Shaping a minibinder against a MarR-type helix-turn-helix protein

The target is an HTH marR-type domain-containing protein from Alphaproteobacteria, and the sequence used may be just one domain of it. The site is a mostly helical surface that mixes charged, polar and hydrophobic side chains.

Target sequence: MAKNVLPTISFAGLTELLGYQIRQAQTASFRDLAGPFRKLGITPGEFSLLTIIDANMDIRQLDLVRIYGLDKSTLSVAVNRLSDRGMIRRRRLPQDRRNQGLSLTDAGQDLLQTATRIVNDQEDRMKMVISPQELDVLMGALRRIAATLRER

The starting minibinder has 92 residues: SKEEEIKELIEKLEEVAEEIVEIAKELEEGEISEELWEKGEELMEILEELKEKMSEEALEAVIKALFDFADENDIPGISLTMFEDFLLFFFR

Here is the predicted structure of the unmutated complex.
């Protein structure tokens, strides 16, 4: 027997909650990435970090914490792990001797390029079920919700 | 004492991390689990409490141990990183 059908279950309005739908979509997205990302040895969070560093050569960890709202301790651990693997490097900055800038190595760029193709494939599949107009509305709504909840 | 509180939190953190591994092992690829998500939130709450009670260096050691634990147990990266991604890295 492959999977049993559960008894009749009432979701009692659970499916009408924005929080429920947001969690379902995020969980599905992460699980879809899990296999391909495991083969690369990268997490979704590490992908995001590499993406930000690639776009902002010589960005400091301080900048990541302050501008992008990243947790300092977890960021430090993630940066060290990527650096130990040879994916990012630190460089002294002429204007700030106390903090080093971060940039991708060639290996880090290659890893990011591969991971980006995986993410773009997922994006394409998700966008097949959403019109361009729906996508614009959805993105705006999600950004407003996130901003409102962070202000607490 | 503060040291006793930290010890209890670390023991609870380890217990929750082990529960996450056990739940993840039972899931099929693509299966959604509210229990896994709820345990992830519990892990985050413990980490936030530890952040209030310990030095940055000590907290970094705890976080590194969690990453190492995930690597050693060959679980999907998503199960342990979900709540660190909420704290560190955003998808929109």
């Amino acid at each position: 027997m492959a999977k049993n059908v559960l008894p009749t279950i009432s979701f009692a309005g659970l499916t009408e909650l924005l929080g429920y739908q947001i969690r379902q979509a995020q969980t599905a997205s992460f699980r879809d990435l899990a296999g391909p990302f495991r083969k690369l040895g990268i997490t979704p969070g590490e992908f995001s970090l590499l993406t930000i560093i690639d776009a902002n050569m010589d960005i400091r960890q301080l900048d990541l914490v302050r501008i992008y709202g990243l947790d300092k301790s977890t960021l430090s651990v993630a940066v060290n792990r990527l650096s130990d693997r040879g994916m990012i490097r630190r460089r002294r900055l002429p204007q700030d001797r106390r903090n080093q800038g971060l940039s991708l190595t060639d290996a880090g760029q290659d890893l990011l390029q591969t991971a980006t193709r995986i993410v773009n494939d997922q994006e394409d599949r998700m966008k097949m079920v959403i019109s361009p107009q729906e996508l614009d509305v959805l993105m705006g709504a999600l950004r407003r919700i996130a901003a409102t909840l962070r202000e607490r | 004492s503060k040291e006793e509180e930290i010890k209890e939190l670390i023991e609870k953190l380890e217990e929750v991390a082990e529960e996450i591994v056990e739940i993840a092992k039972e899931l099929e690829e693509g299966e959604i689990s509210e229990e896994l998500w709820e345990k992830g939130e519990e892990l985050m709450e413990i980490l936030e409490e530890l952040k209030e009670k310990m030095s940055e260096e000590a907290l970094e050691a705890v976080i590194k141990a969690l990453f190492d634990f995930a690597d050693e147990n060959d679980i999907p990266g998503i199960s342990l990183t979900m709540f660190e991604d909420f704290l560190l890295f955003f998808f929109r």

Every complex described here is a computed model, and every binding outcome is a prediction rather than a measurement. The starting design has no reliably modeled placement on the target. Each trial mutates the running best and is compared with it.

What does Glu28Val do in a loop of the binder? It ranks worse. The mutation swaps an acid for a small, branched hydrophobic side chain, but neither version docks convincingly, so there are no contacts to explain the loss.

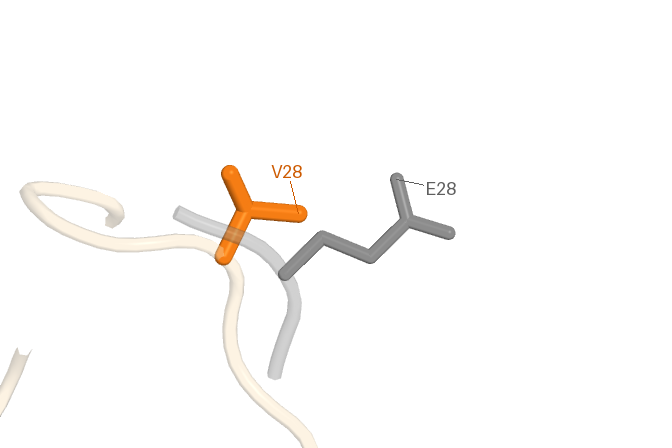
Glu28Val with the old binder laid onto the new pose, the old side chain gray and the new one orange; target residues, blue in these close-ups, are too distant to be drawn here. In every panel, a dashed line is a polar contact in that particular model; a bond that most other predictions lack is treated as absent in the text.

How does Ile32Tyr fare in the same part of the binder? It is predicted to be tolerated, ranking about the same. Where the isoleucine had no dependable placement, the tyrosine hydrogen bonds to the target's Arg23 and rests against its Thr27 and Arg31. These contacts bring no clear gain, and the starting design stays.

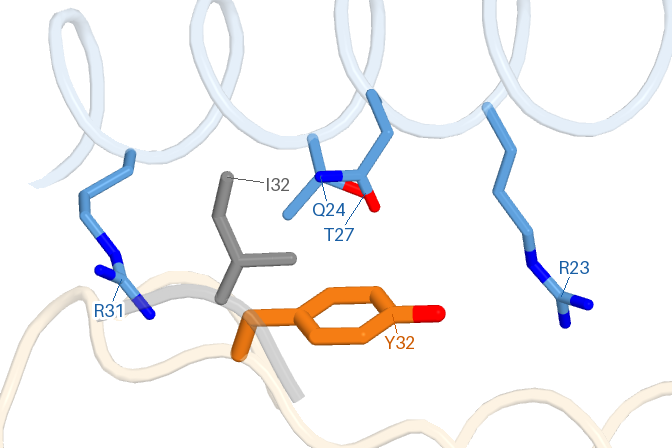
Ile32Tyr beside the target's Arg23, Gln24, Thr27 and Arg31.

What about Leu88Glu, in the binder's fourth helix? This is a predicted loss. A charge replaces a hydrophobic side chain, but the docking is uncertain both before and after, so the cause cannot be traced to the interface.

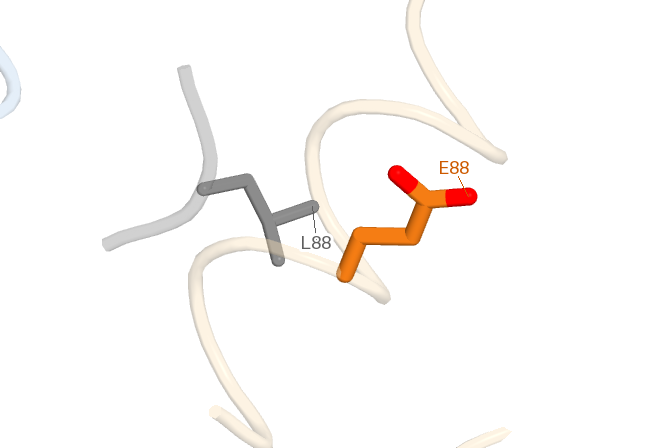
Leu88Glu, with the old binder laid onto the new pose and no target residue near enough to draw.

What happens with Met82Phe, earlier in that helix? Predicted affinity rises sharply, and this design becomes the running best. The binder can now be placed on the target, yet the phenylalanine makes no consistent contact with it. A rigid ring in place of flexible methionine may help organize the helix's binding face, though the contacts do not establish that.

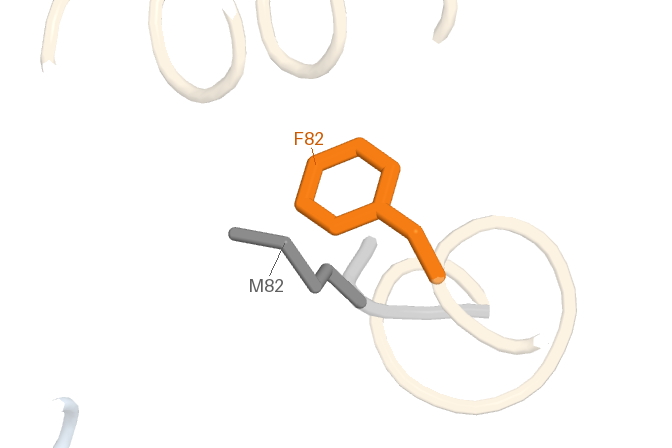
Met82Phe, with the old binder laid onto the new pose and no target residue within drawing range.

With Phe82 carried forward, what comes of Phe91Asn, near the binder's C-terminus? It ranks far worse. The phenylalanine lay against the target's Asp71, and with the smaller, polar asparagine the complex no longer settles into a credible arrangement. The ring's bulk presumably supports the interface or the binder's own fold.

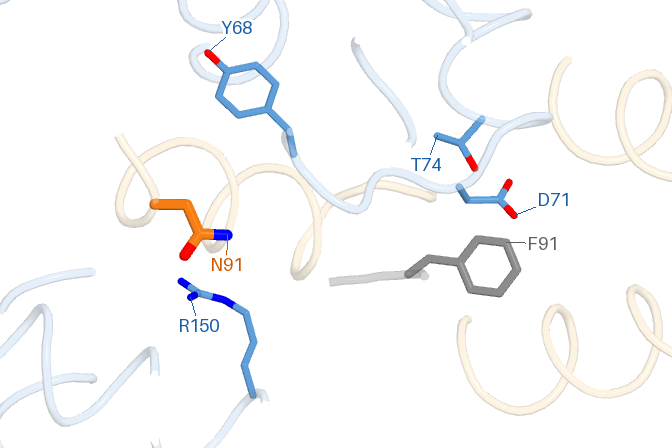
Phe91Asn, with the variant laid onto the earlier pose, near the target's Tyr68, Asp71, Thr74 and Arg150.

How does the binder respond to Pro76Leu, in the loop before its fourth helix? Predicted affinity falls. Both side chains only graze the target's Arg38. Elsewhere, the salt bridge to that arginine passes from the binder's Asp74 to its Glu29, and the binder's Phe67 loses touch with the target's Ala78. Proline restricts the backbone, so it may be holding this loop in a useful shape.

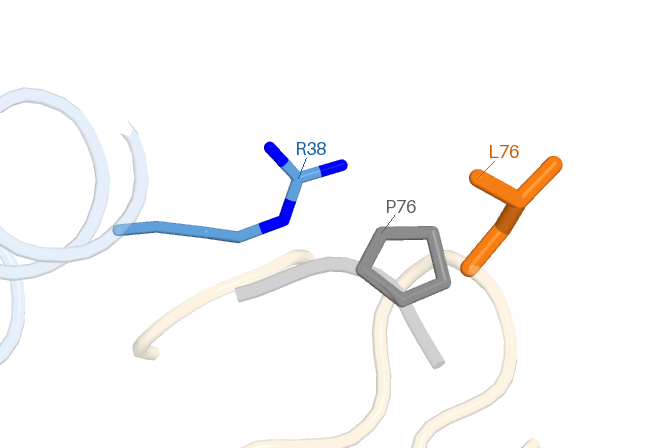
Pro76Leu next to the target's Arg38.

What is the effect of Glu84Ile, in the binder's fourth helix? It is predicted to be advantageous and joins Phe82 in the running best. The glutamate pressed against the target's Glu46, putting like charges together. Isoleucine makes no lasting contact, so the likely benefit is relief from repulsion. The binder also shifts: its Glu41 pairs with the target's Arg23 and its Ile75 and Ser79 reach the target's Arg38, while contacts with the target's Arg31 and Ala34 are lost.

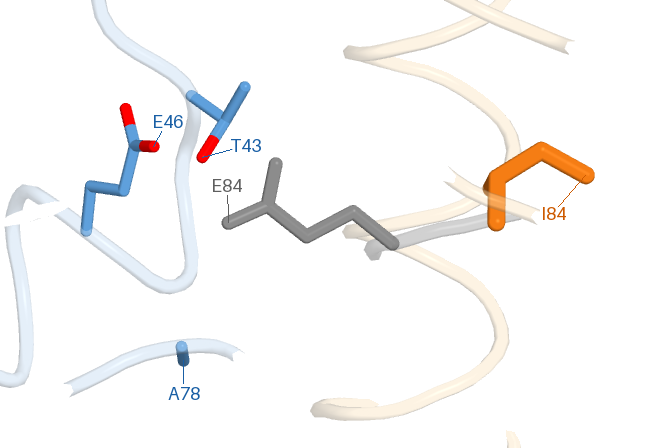
Glu84Ile with the target's Thr43, Glu46 and Ala78.

Where does Glu60Lys, a charge reversal in the binder's third helix, leave the design? Its rank is essentially unchanged, and the mutation is not kept. The glutamate hydrogen bonded to the target's Ser76, whereas lysine lies along the target's Ser73, Ser76 and Val77. These neighbors are uncharged, which may be why either charge serves.

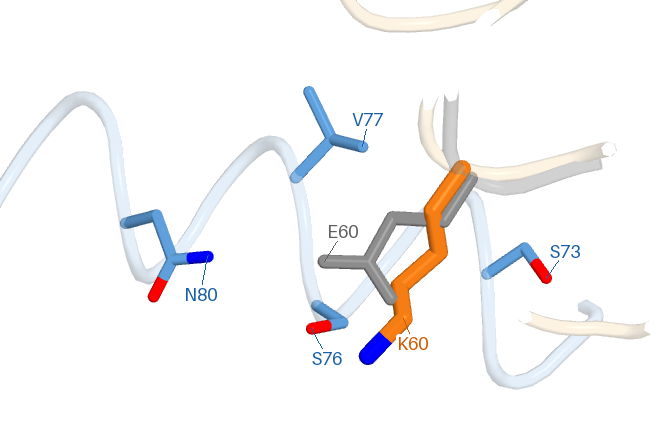
Glu60Lys alongside the target's Ser73, Ser76, Val77 and Asn80.

How does Phe83Leu compare, back in the binder's fourth helix? It ranks lower. Both residues touch the target's Phe30, but leucine offers a smaller, nonaromatic surface and may fit less snugly. The binder's Glu41 also loses its salt bridge to the target's Arg23, and new contacts from the binder's Glu28 and Trp37 evidently do not compensate.

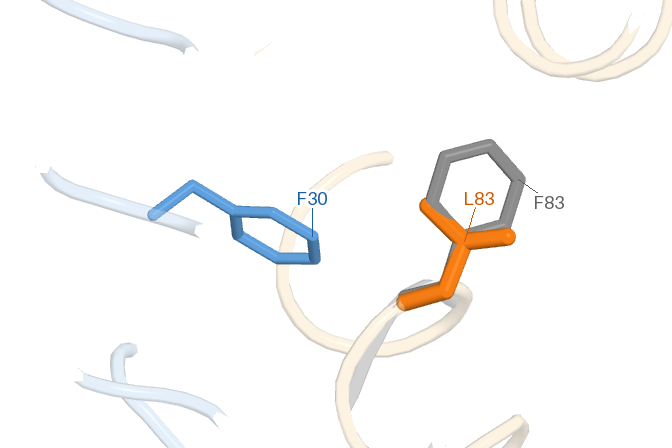
Phe83Leu by the target's Phe30.

What follows from Lys51Arg, in the binder's second helix? Predicted affinity holds about steady, and lysine stays. Either residue lies against the target's Asp71 and forms a salt bridge with it, suggesting that both long, positive side chains do the same job.

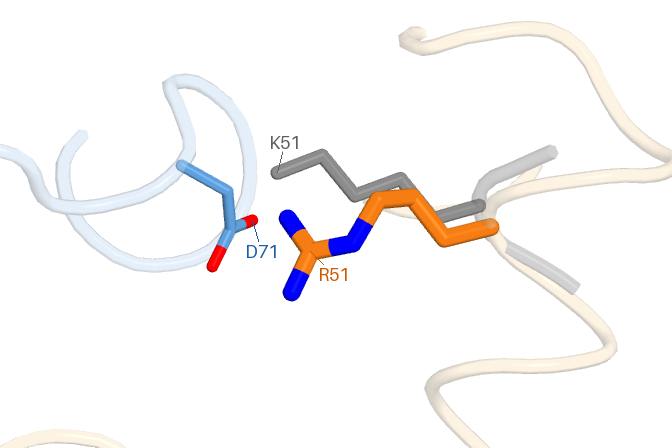
Lys51Arg facing the target's Asp71.

And Trp37Tyr, in the same helix? It is predicted to be tolerated, without displacing the running best. Tyrosine preserves the tryptophan's hydrogen bond to the target's Thr27 and also leans on that residue and the target's Arg23. Meanwhile the binder's Phe90 takes over from its Ile32 and Phe83 against the target's Phe30. Either ring with a hydrogen bond donor seems adequate.

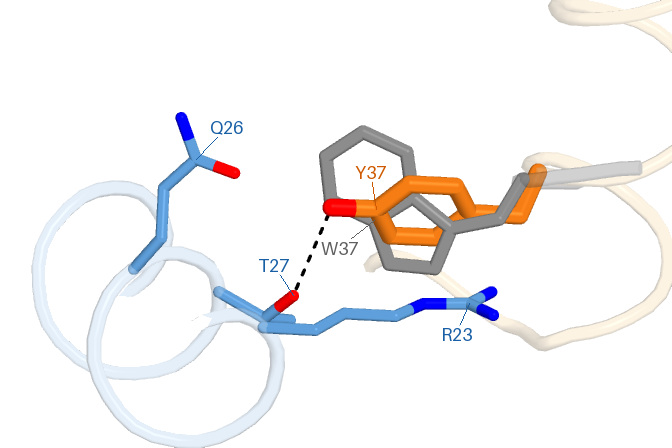
Trp37Tyr near the target's Arg23, Gln26 and Thr27.

What does the binder's loop mutation Ile75Ser bring? It ranks about level and is set aside. The hydrogen bond from this position to the target's Arg38 uses the binder's backbone, so it survives the change to a small, polar side chain.

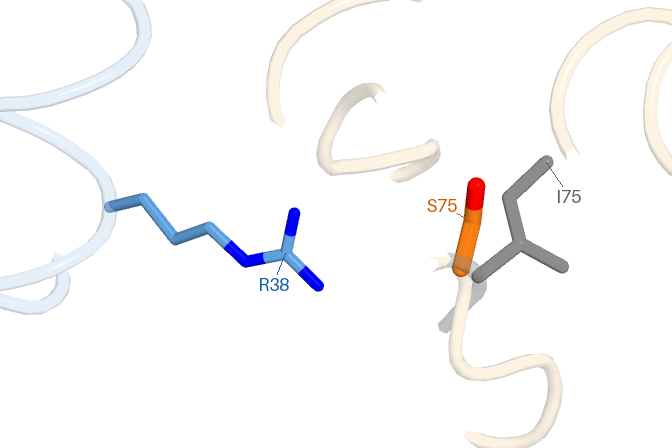
Ile75Ser with the target's Arg38.

How does Phe67Tyr turn out, in the binder's third helix? There is no clear predicted gain or loss, so phenylalanine remains. Both rings sit against the target's Val77 and Arg81. The added hydroxyl finds no partner on the target, and the loss of some contacts with the target's Lys72 and Thr74 has no evident cost.

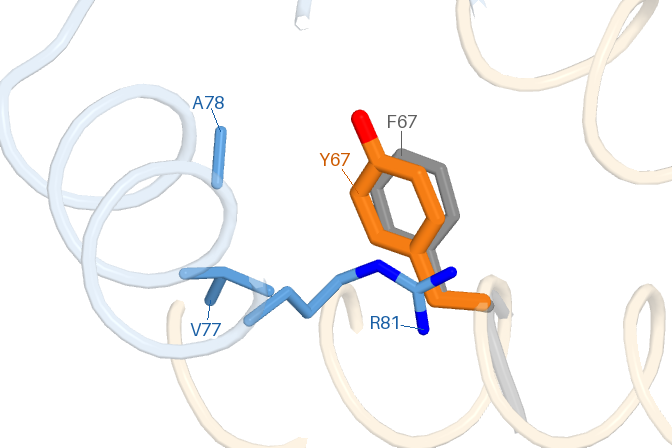
Phe67Tyr among the target's Val77, Ala78 and Arg81.

What of Ile78Tyr, in the loop leading into the binder's fourth helix? It ranks higher and is carried forward with Phe82 and Ile84. Isoleucine touched the target's Phe30, while tyrosine merely brushes the target's Arg38, so the benefit is probably indirect. The binder's Glu28 now forms a salt bridge with the target's Arg31, and its Glu29 meets the target's Ala34 and pairs with Arg38. The bridge from the binder's Glu41 to the target's Arg23 is given up.

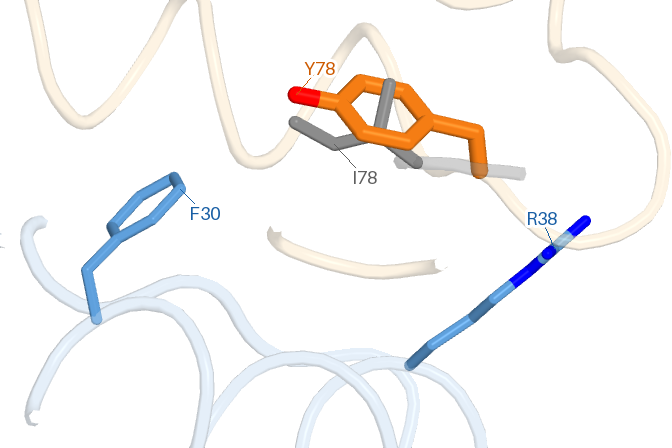
Ile78Tyr with the target's Phe30 and Arg38.

Returning to the binder's third helix, what does Phe67Glu do? It is predicted to be severely damaging. An acid might seem a natural partner for the target's Arg81, but the ring that covered that residue and the target's Val77 is gone, and no trustworthy docking remains. Since tyrosine was tolerated, this position appears to need a broad nonpolar face.

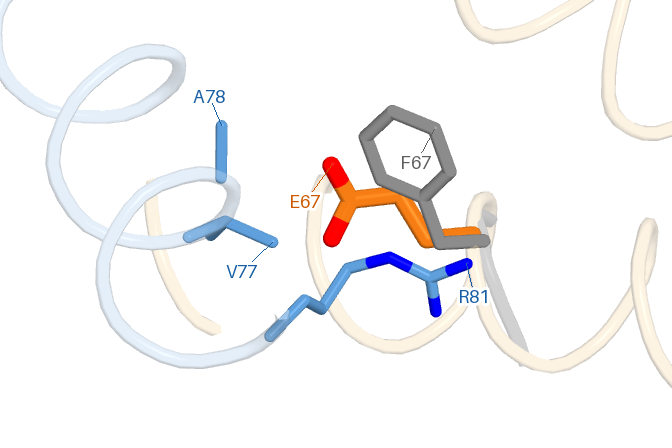
Phe67Glu, with the variant laid onto the earlier pose, by the target's Val77, Ala78 and Arg81.

How does Ile63Met rank, one turn back along that helix? It ranks worse. Isoleucine touched the target's Ser73, Thr74 and Val77, whereas methionine misses the valine. The backbone hydrogen bond between the binder's Glu56 and the target's Ser73 also disappears. The branched shape probably fits here better than a flexible, linear chain.

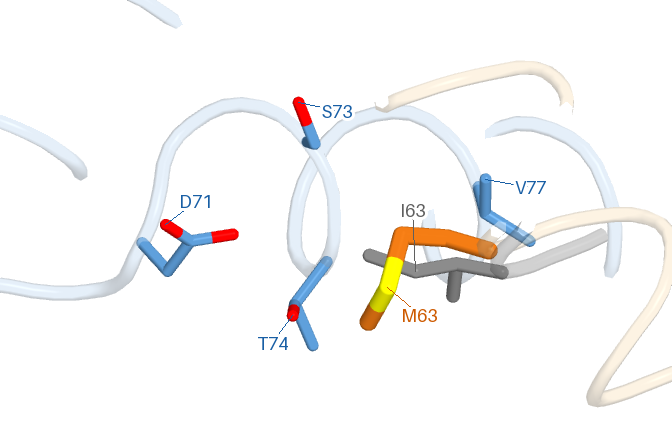
Ile63Met near the target's Asp71, Ser73, Thr74 and Val77.

What does a hydroxyl change in the binder's Phe82Tyr? Predicted affinity barely moves, and phenylalanine is retained. In the running best, this ring now nestles among the target's Phe30, Leu33, Ala34, Phe37 and Pro44. Tyrosine keeps those contacts and hydrogen bonds to the backbone of the target's Phe30 and Ala34. The cost of taking a hydroxyl out of water may offset that bonding.

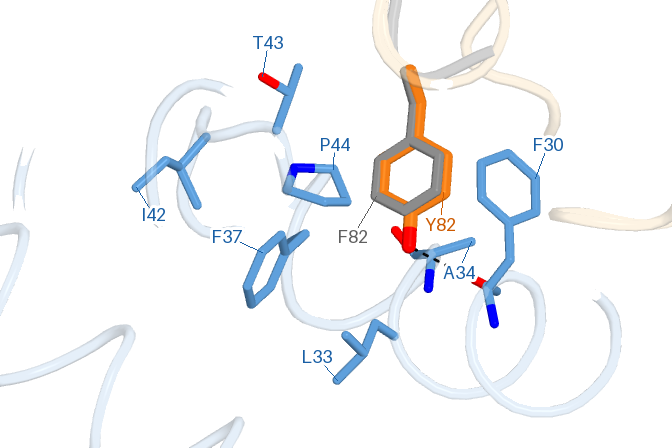
Phe82Tyr among the target's Phe30, Leu33, Ala34, Phe37, Ile42, Thr43 and Pro44.

What is the result of Asp85Leu, a turn further along the binder's fourth helix? It brings a large predicted loss. Aspartate hydrogen bonded to the target's Thr43 and to the backbone of its Gly45, where a target helix begins and exposed amide groups welcome a negative charge. Leucine touches the target's Thr43 and Glu46 but cannot make those bonds, which likely accounts for much of the drop. The binder's Glu29, Glu31 and Trp37 lose contacts too.

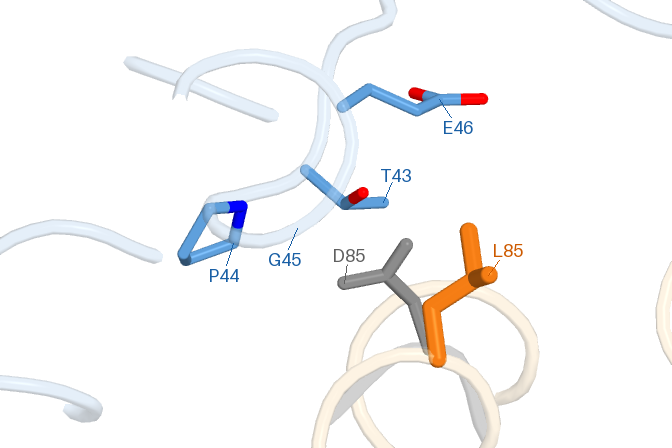
Asp85Leu with the target's Thr43, Pro44, Gly45 and Glu46.

The best design overall carries Ile78Tyr + Met82Phe + Glu84Ile. It ranks far better than the start, and its interface is predicted with confidence.

Final sequence: SKEEEIKELIEKLEEVAEEIVEIAKELEEGEISEELWEKGEELMEILEELKEKMSEEALEAVIKALFDFADENDIPGYSLTFFIDFLLFFFR

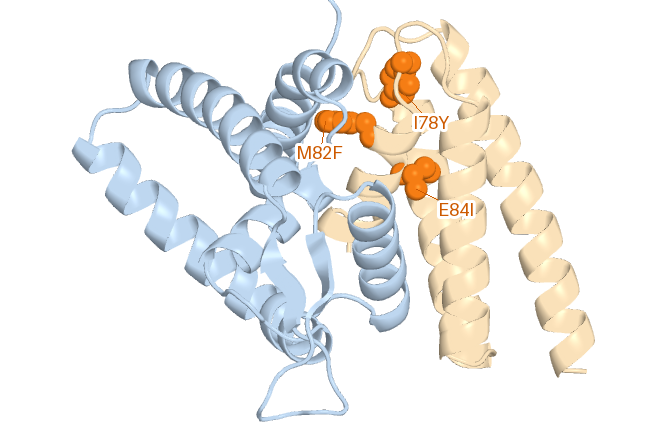
The final complex, with the target pale blue, the binder pale orange and the side chains that differ from the start as orange spheres.

The predictions favor a binder that covers this target's nonpolar surfaces with well-fitting side chains. Binder position 82 suits phenylalanine or tyrosine, set into the patch around the target's Phe30 and Phe37. Position 67 suits the same rings over the target's Val77 and Arg81, with a branched isoleucine at binder position 63 beside it. The binder's Phe86, Leu88, Phe89 and Phe90 extend this modeled surface, and phenylalanine is preferred over the alternatives tried at its positions 83 and 91.

Among the polar contacts, the models favor aspartate at binder position 85, bonded to the target's Thr43 and Gly45. They accept lysine or arginine at binder position 51, opposite the target's Asp71, and place binder acids against the target's Arg23, Arg31, Arg38, Lys72 and Arg81. In the binder's loop, Pro76 and Tyr78 are favored despite little direct contact. The predictions argue against an acid at binder position 84 near the target's Glu46, against charge in place of the binder's Phe67 or Leu88, and against trading the hydrogen bonds of its Asp85 for hydrophobic bulk.